The target was dihydrofolate reductase from Erysipelothrix sp.

Target sequence: MLHLIVAMSKQGAIGLDGKLPWHHSGDLKHFKEVTWNQKVLMGRKTLAKLPRVLPNREIYCVTRQKDVSLPSGQEVTIINDFEGFCQQHQHSDDLFYIAGGASIYQVALPYVSEMIVSVINYDQEADTFFPSFIQEGFRLSRREKKEDFEILYYRR

Starting minibinder sequence: ETIFEKVVKTEEFKEFFKKNLGSDPSNFSEESILKKIQKLSLKQQIELFKKFPQLEIYYELFINQ

In silico complex, binder last:
Amino acid sequence: MLHLIVAMSKQGAIGLDGKLPWHHSGDLKHFKEVTWNQKVLMGRKTLAKLPRVLPNREIYCVTRQKDVSLPSGQEVTIINDFEGFCQQHQHSDDLFYIAGGASIYQVALPYVSEMIVSVINYDQEADTFFPSFIQEGFRLSRREKKEDFEILYYRR
Amino acid sequence: ETIFEKVVKTEEFKEFFKKNLGSDPSNFSEESILKKIQKLSLKQQIELFKKFPQLEIYYELFINQ
């Protein structure tokens, strides 16, 4: 079973110059709470930018490389065939959280059963956007309003 | 000026809107534009959001108020 977790602006922005364009403590807390003791998948470039290890999570690194050494010292399980992985686990009893970046979301989206979308109040420049998902047939199941951001839960 | 406001002023968006909805969006409010997008067929919405992905979450927030 594949779930997706993402933070974006109201216009779907997820990046600028290879980084998140914001720092948002409420969303970071939400991400930690959702992913605690879960299996989390990220692209190698996203993982390489993390300043520290993500404790109490099983981290899967999507990469074409056979070996990975991350600056943080984060231990990872390597996935070399990510679409094959998605096909294998789409209906499995194991739960995986797809946590980016943009190319990872694009490959995973056809296989994801739930999306957890944080909507951050950000109106400035961006160069990377979440892929269009209208044709995937997701329906909003829950909307959670926080003090300074919203969380949209999509299901199909 | 938001990204939504910038996108709806582009010639590419105006051409799409005229072709599929028969009117010029230039003097429509944001709400009016979103209501007209809601009336598009699914095929037309797929085409719209592939061309202008910046609009999709904004539209989702509108229809799920």

All structures and outcomes below were predicted computationally, and none was confirmed by experiment.

## Trial 1

Mutating binder glutamate 1 to glutamine and tyrosine 58 to alanine was predicted to improve binding. Ala58, in helix 5, gave up packing against target Lys10 but kept their backbone hydrogen bond, suggesting that the ring was dispensable. Gln1 only grazed target Asp123, while binder Phe4 gained contact with target Gln11. Both mutations were kept, and this design became the parent.

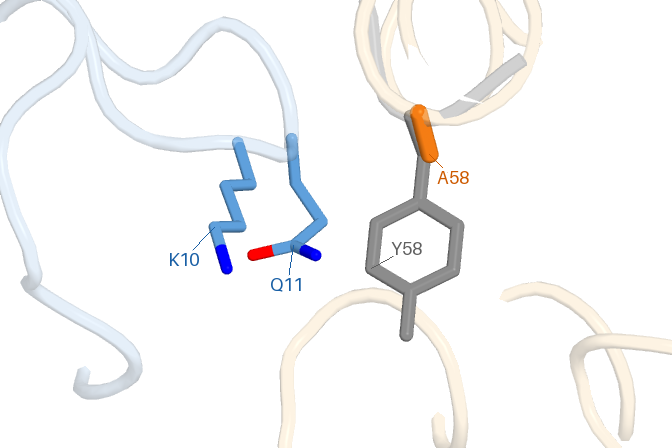
Tyrosine 58 (gray) to alanine (orange), with target Lys10 and Gln11 (blue). Throughout, dashed lines are the polar contacts of just the one model drawn; the text follows the consensus of the predictions, so the two can differ.

## Trial 2

Changing phenylalanine 4 to glutamine and leucine 61 to glutamate was predicted to weaken binding greatly. Phe4, in helix 1, had rested against target Gln11, and Leu61, in helix 5, against target Lys10 and Leu152. Polar replacements probably disrupted this packing, although the variant could not be placed reliably.

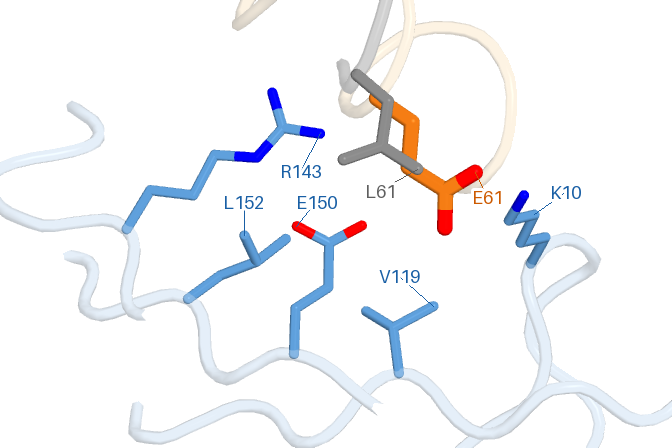
Leucine 61 to glutamate, overlaid on the parent's pose, with target Lys10, Glu150 and Leu152.

## Trial 3

A variant combining isoleucine 46 to valine, lysine 50 to tyrosine and proline 53 to valine severely underperformed in silico. In the parent, Ile46 lay against target Gln135, while Lys50 and Pro53 only brushed the target loop around Ser132. No dependable complex emerged, and the cause remained unresolved.

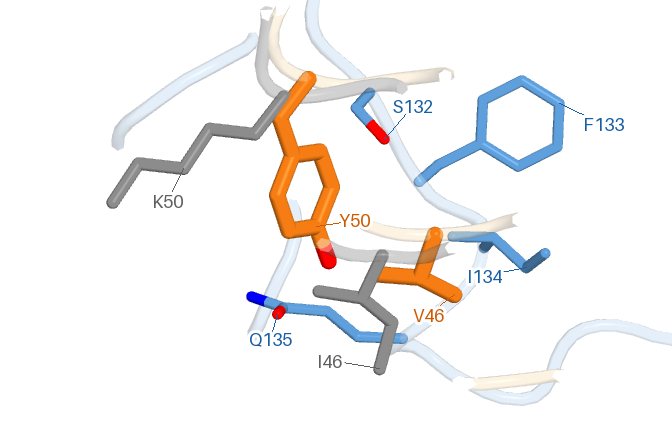
Lysine 50 to tyrosine and isoleucine 46 to valine, overlaid on the parent's pose, with target Ser132 and Gln135.

## Trial 4

Mutating threonine 2 to arginine was predicted to strengthen binding, and the mutation was carried forward. Both side chains met target Asp123 from helix 1. A positive charge may suit that acidic neighbour, but no salt bridge appeared.

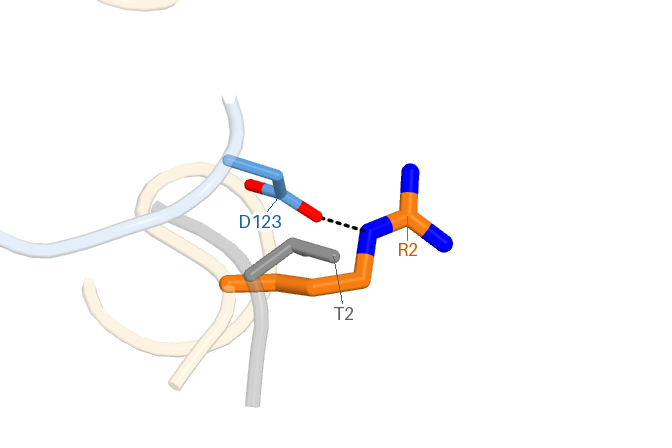
Threonine 2 to arginine, with target Asp123.

## Trial 5

With isoleucine 57 changed to glycine, the design was expected to be a far weaker binder. Ile57 had nestled against target Met8, Lys10 and Phe133; without it, the binding mode was uncertain. Glycine probably emptied this site and may also have loosened helix 5.

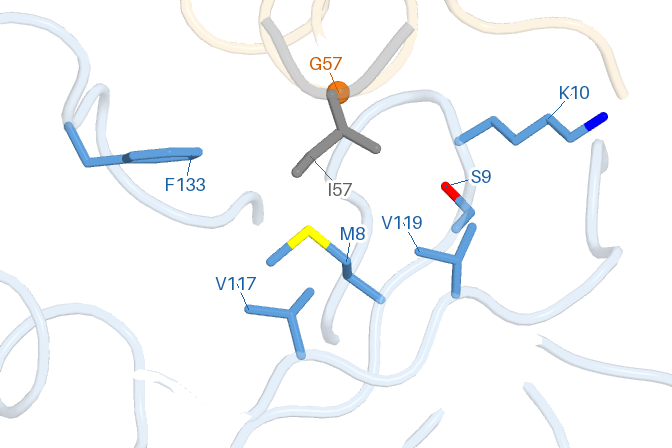
Isoleucine 57 to glycine, overlaid on the parent's pose, with target Met8, Lys10 and Phe133.

## Trial 6

Together, leucine 42 to tryptophan and lysine 50 to leucine were predicted to impair binding. Within helix 4, Trp42 still met target Ile134, but Gln45 no longer did, and Leu50 could not reproduce the lysine's hydrogen bond to target Gln135. Either loss may have contributed.

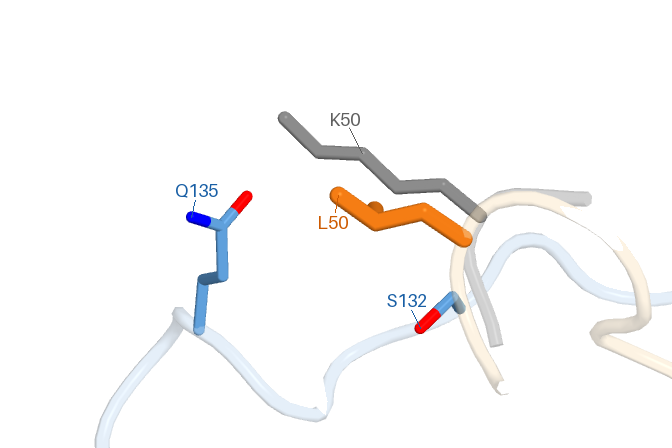
Lysine 50 to leucine, with target Ser132 and Gln135.

## Trial 7

After mutation of phenylalanine 49 to tryptophan, the design was predicted to bind much more weakly. Phe49, in helix 4, had made hydrophobic contact with target Ile134. The larger indole may not have fitted, though the modelled complex was too uncertain to tell.

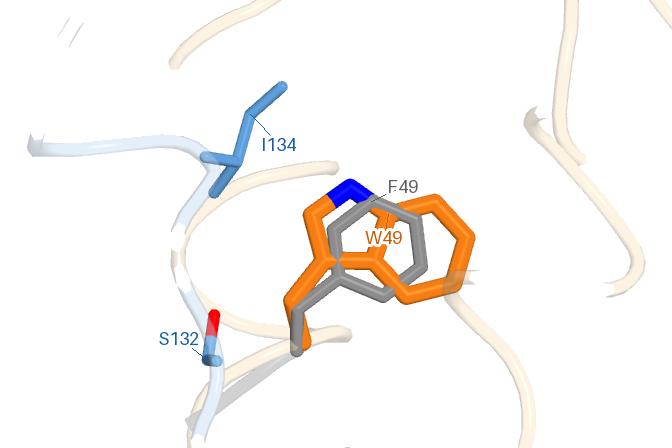
Phenylalanine 49 to tryptophan, with target Ser132 and Ile134.

## Trial 8

Changing glutamine 54 to valine was predicted to impair binding severely. Gln54 had reached from helix 5 to target Gln11 and Phe129. The variant had no reliable placement, perhaps because valine is shorter and less suited to a helix.

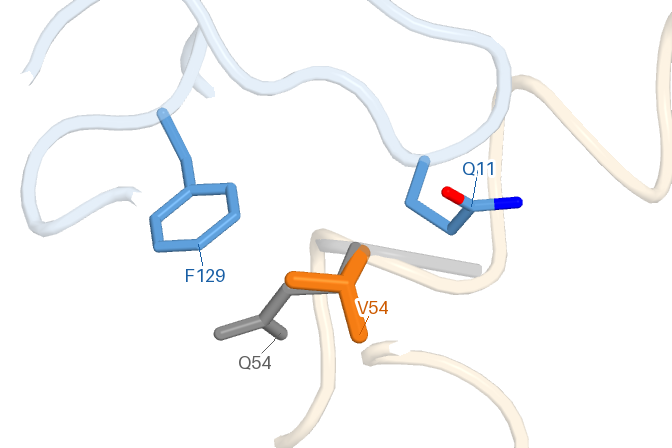
Glutamine 54 to valine, with target Gln11 and Phe129.

## Trial 9

On its own, leucine 61 to glutamate greatly underperformed in silico. The complex was again poorly defined, so this mutation was enough to reproduce the outcome of trial 2. A carboxylate was probably costly to bury where leucine had covered target Lys10 and Leu152.

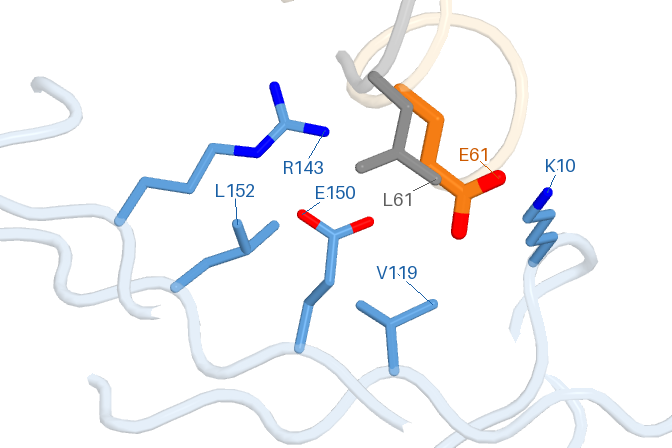
Leucine 61 to glutamate, overlaid on the parent's pose, with target Lys10, Val119 and Leu152.

## Trial 10

Mutating glutamate 56 to lysine was predicted to weaken binding sharply. From helix 5, Glu56 had hydrogen-bonded to target Ser132 and the backbone of target Phe133 and Ile134. Lysine's charged amine cannot accept hydrogen bonds, which may explain why no trustworthy complex was obtained.

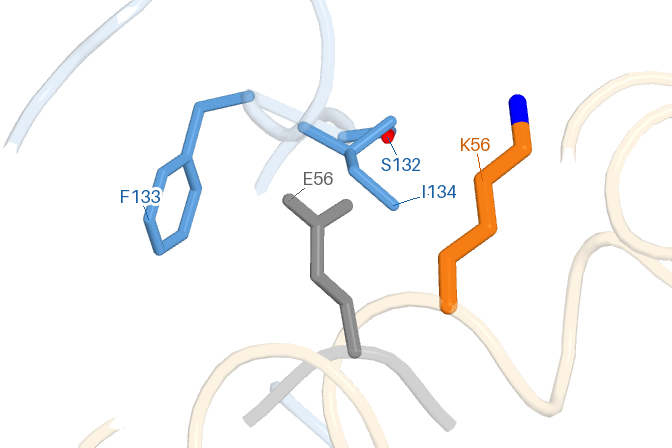
Glutamate 56 to lysine, with target Ser132, Phe133 and Ile134.

## Trial 11

The combination of glutamine 45 to leucine and proline 53 to valine was expected to give a much weaker binder. Gln45 had contacted target Ile134, and Pro53 had skimmed target Phe130 to Ser132; the new contacts were uncertain. As in trial 3, removing proline may have reshaped helix 5, but that mutation was never tested alone.

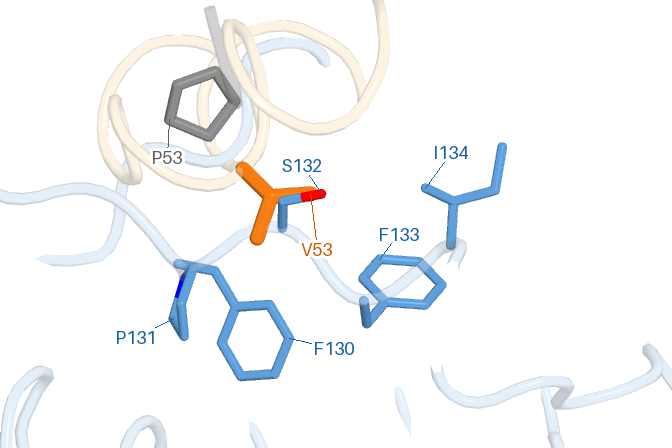
Proline 53 to valine, overlaid on the parent's pose, with target Phe130, Pro131 and Ser132.

## Trial 12

Changing glutamate 56 to asparagine left predicted binding essentially unchanged, and the parent was retained. Asn56 lost the hydrogen bond to target Ser132 but preserved those to the backbone of target Phe133 and Ile134. Accepting hydrogen bonds thus seemed more important than carrying a negative charge.

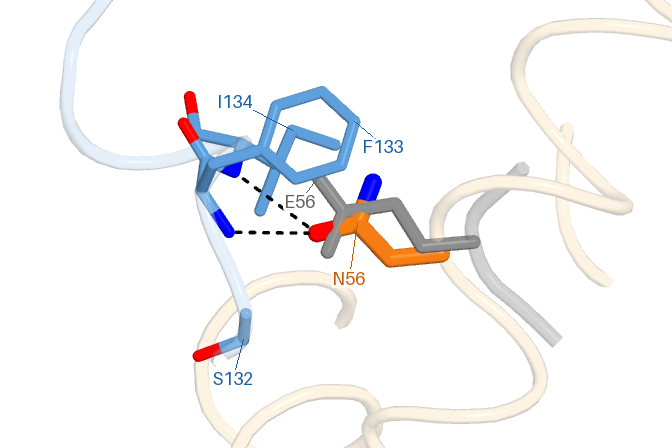
Glutamate 56 to asparagine, with target Ser132, Phe133 and Ile134.

## Trial 13

With arginine 2 mutated to threonine, glutamine 54 to alanine and glutamate 56 to tyrosine, the design was predicted to bind far more weakly. This reversed trial 4, shortened the side chain facing target Phe129 and put a bulky ring where glutamate had bonded to the target backbone. Any of these could have mattered, and the binder's placement was unreliable.

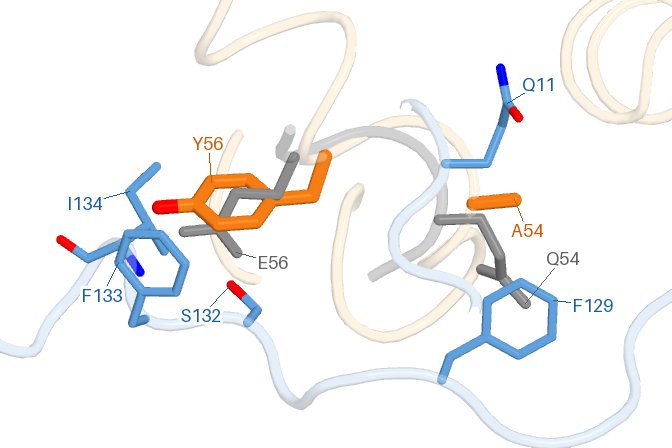
Glutamate 56 to tyrosine and glutamine 54 to alanine, with target Gln11, Phe129 and Phe133.

## Trial 14

The isoleucine 57 to leucine variant outperformed the parent in silico and replaced it. Leu57 retained contact with target Met8 and Lys10 while exchanging target Phe133 for Val119. Leucine is equally large but branches farther from the backbone, which may have suited both the site and the helix.

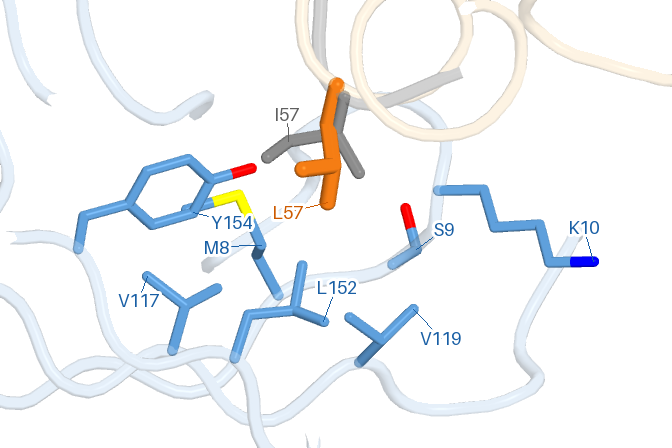
Isoleucine 57 to leucine, with target Met8, Lys10 and Val119.

## Trial 15

Mutating lysine 6 to arginine, glutamine 45 to leucine and glutamate 60 to asparagine gave a design predicted to bind more tightly. Arg6 formed a salt bridge with target Glu125, whereas lysine had made no lasting contact. Leu45 offered target Ile134 a more hydrophobic partner, and Asn60, in helix 5, kept the hydrogen bond to target Tyr154 while shifting its packing there from target Phe133. All three were carried forward, their separate contributions unknown.

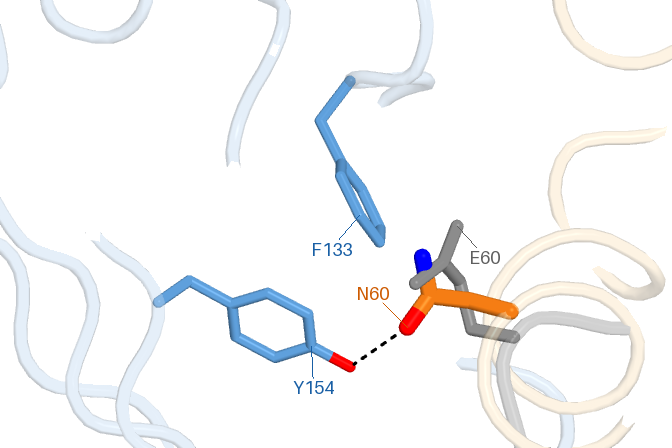
Glutamate 60 to asparagine, with target Phe133 and Tyr154.

## Trial 16

Together, isoleucine 3 to valine, isoleucine 46 to valine and leucine 57 to phenylalanine were predicted to weaken binding greatly. Phe57 touched more of the target, including Ser9, Gly12 and Val117, and Val46 still met target Gln135. However, Val3 no longer reached target Phe129, and binder Leu61 left target Leu152. The ring may have displaced its neighbours, but its effect was not isolated.

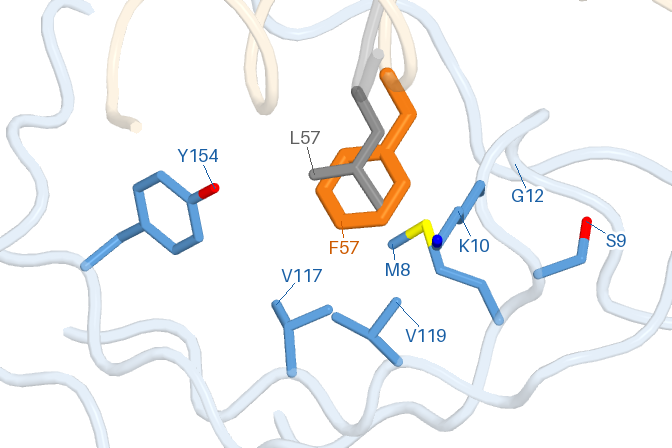
Leucine 57 to phenylalanine, with target Met8, Lys10, Val117 and Val119.

## Trial 17

Changing isoleucine 63 to valine made little difference to predicted binding and was not adopted. Consistent with this, neither side chain at this helix 5 position steadily engaged the target.

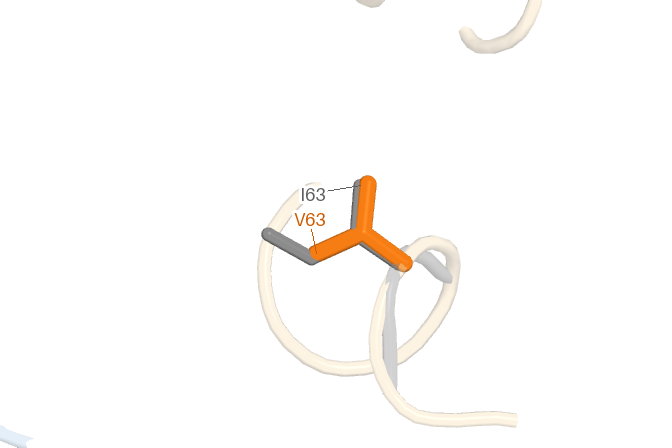
Isoleucine 63 to valine, with no target residue near enough to draw.

## The resulting design

The best design came from trial 15, included the mutations of trials 1, 4 and 14, and was predicted to bind far more tightly than the starting minibinder.

Final sequence: QRIFERVVKTEEFKEFFKKNLGSDPSNFSEESILKKIQKLSLKQLIELFKKFPQLELAYNLFINQ

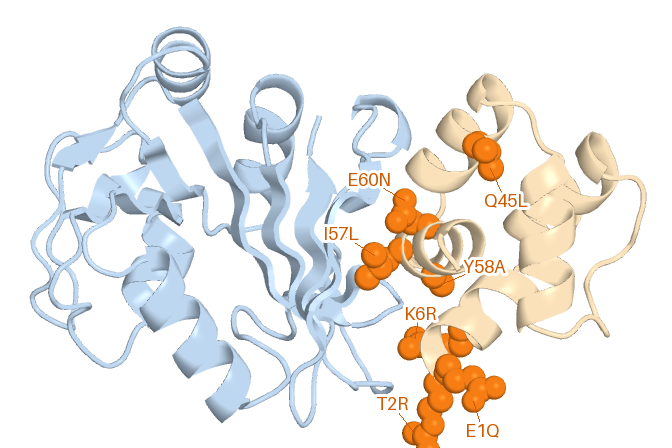
The final complex, with the target pale blue, the binder pale orange and the mutated side chains as orange spheres.

The predictions favored an interface centred on binder helix 5: leucine at 57 against target Met8 and Lys10, leucine at 61 against target Leu152, glutamine at 54 beside target Phe129, and a hydrogen-bond acceptor, glutamate or asparagine, at 56 for the backbone of target Phe133 and Ile134. Alanine sufficed at 58, and a polar residue at 60 bonded to target Tyr154. Helix 4 covered target Ile134 with Leu42, Leu45 and Phe49. In helix 1, arginine was favored at 2 and possibly at 6, near target Asp123 and Glu125.

The predictions argued against tryptophan at binder position 49, valine at 54, lysine at 56, glycine at 57 and glutamate at 61. Less certainly, since these were only tried in combinations, they also disfavored valine at 46 or 53 and phenylalanine at 57.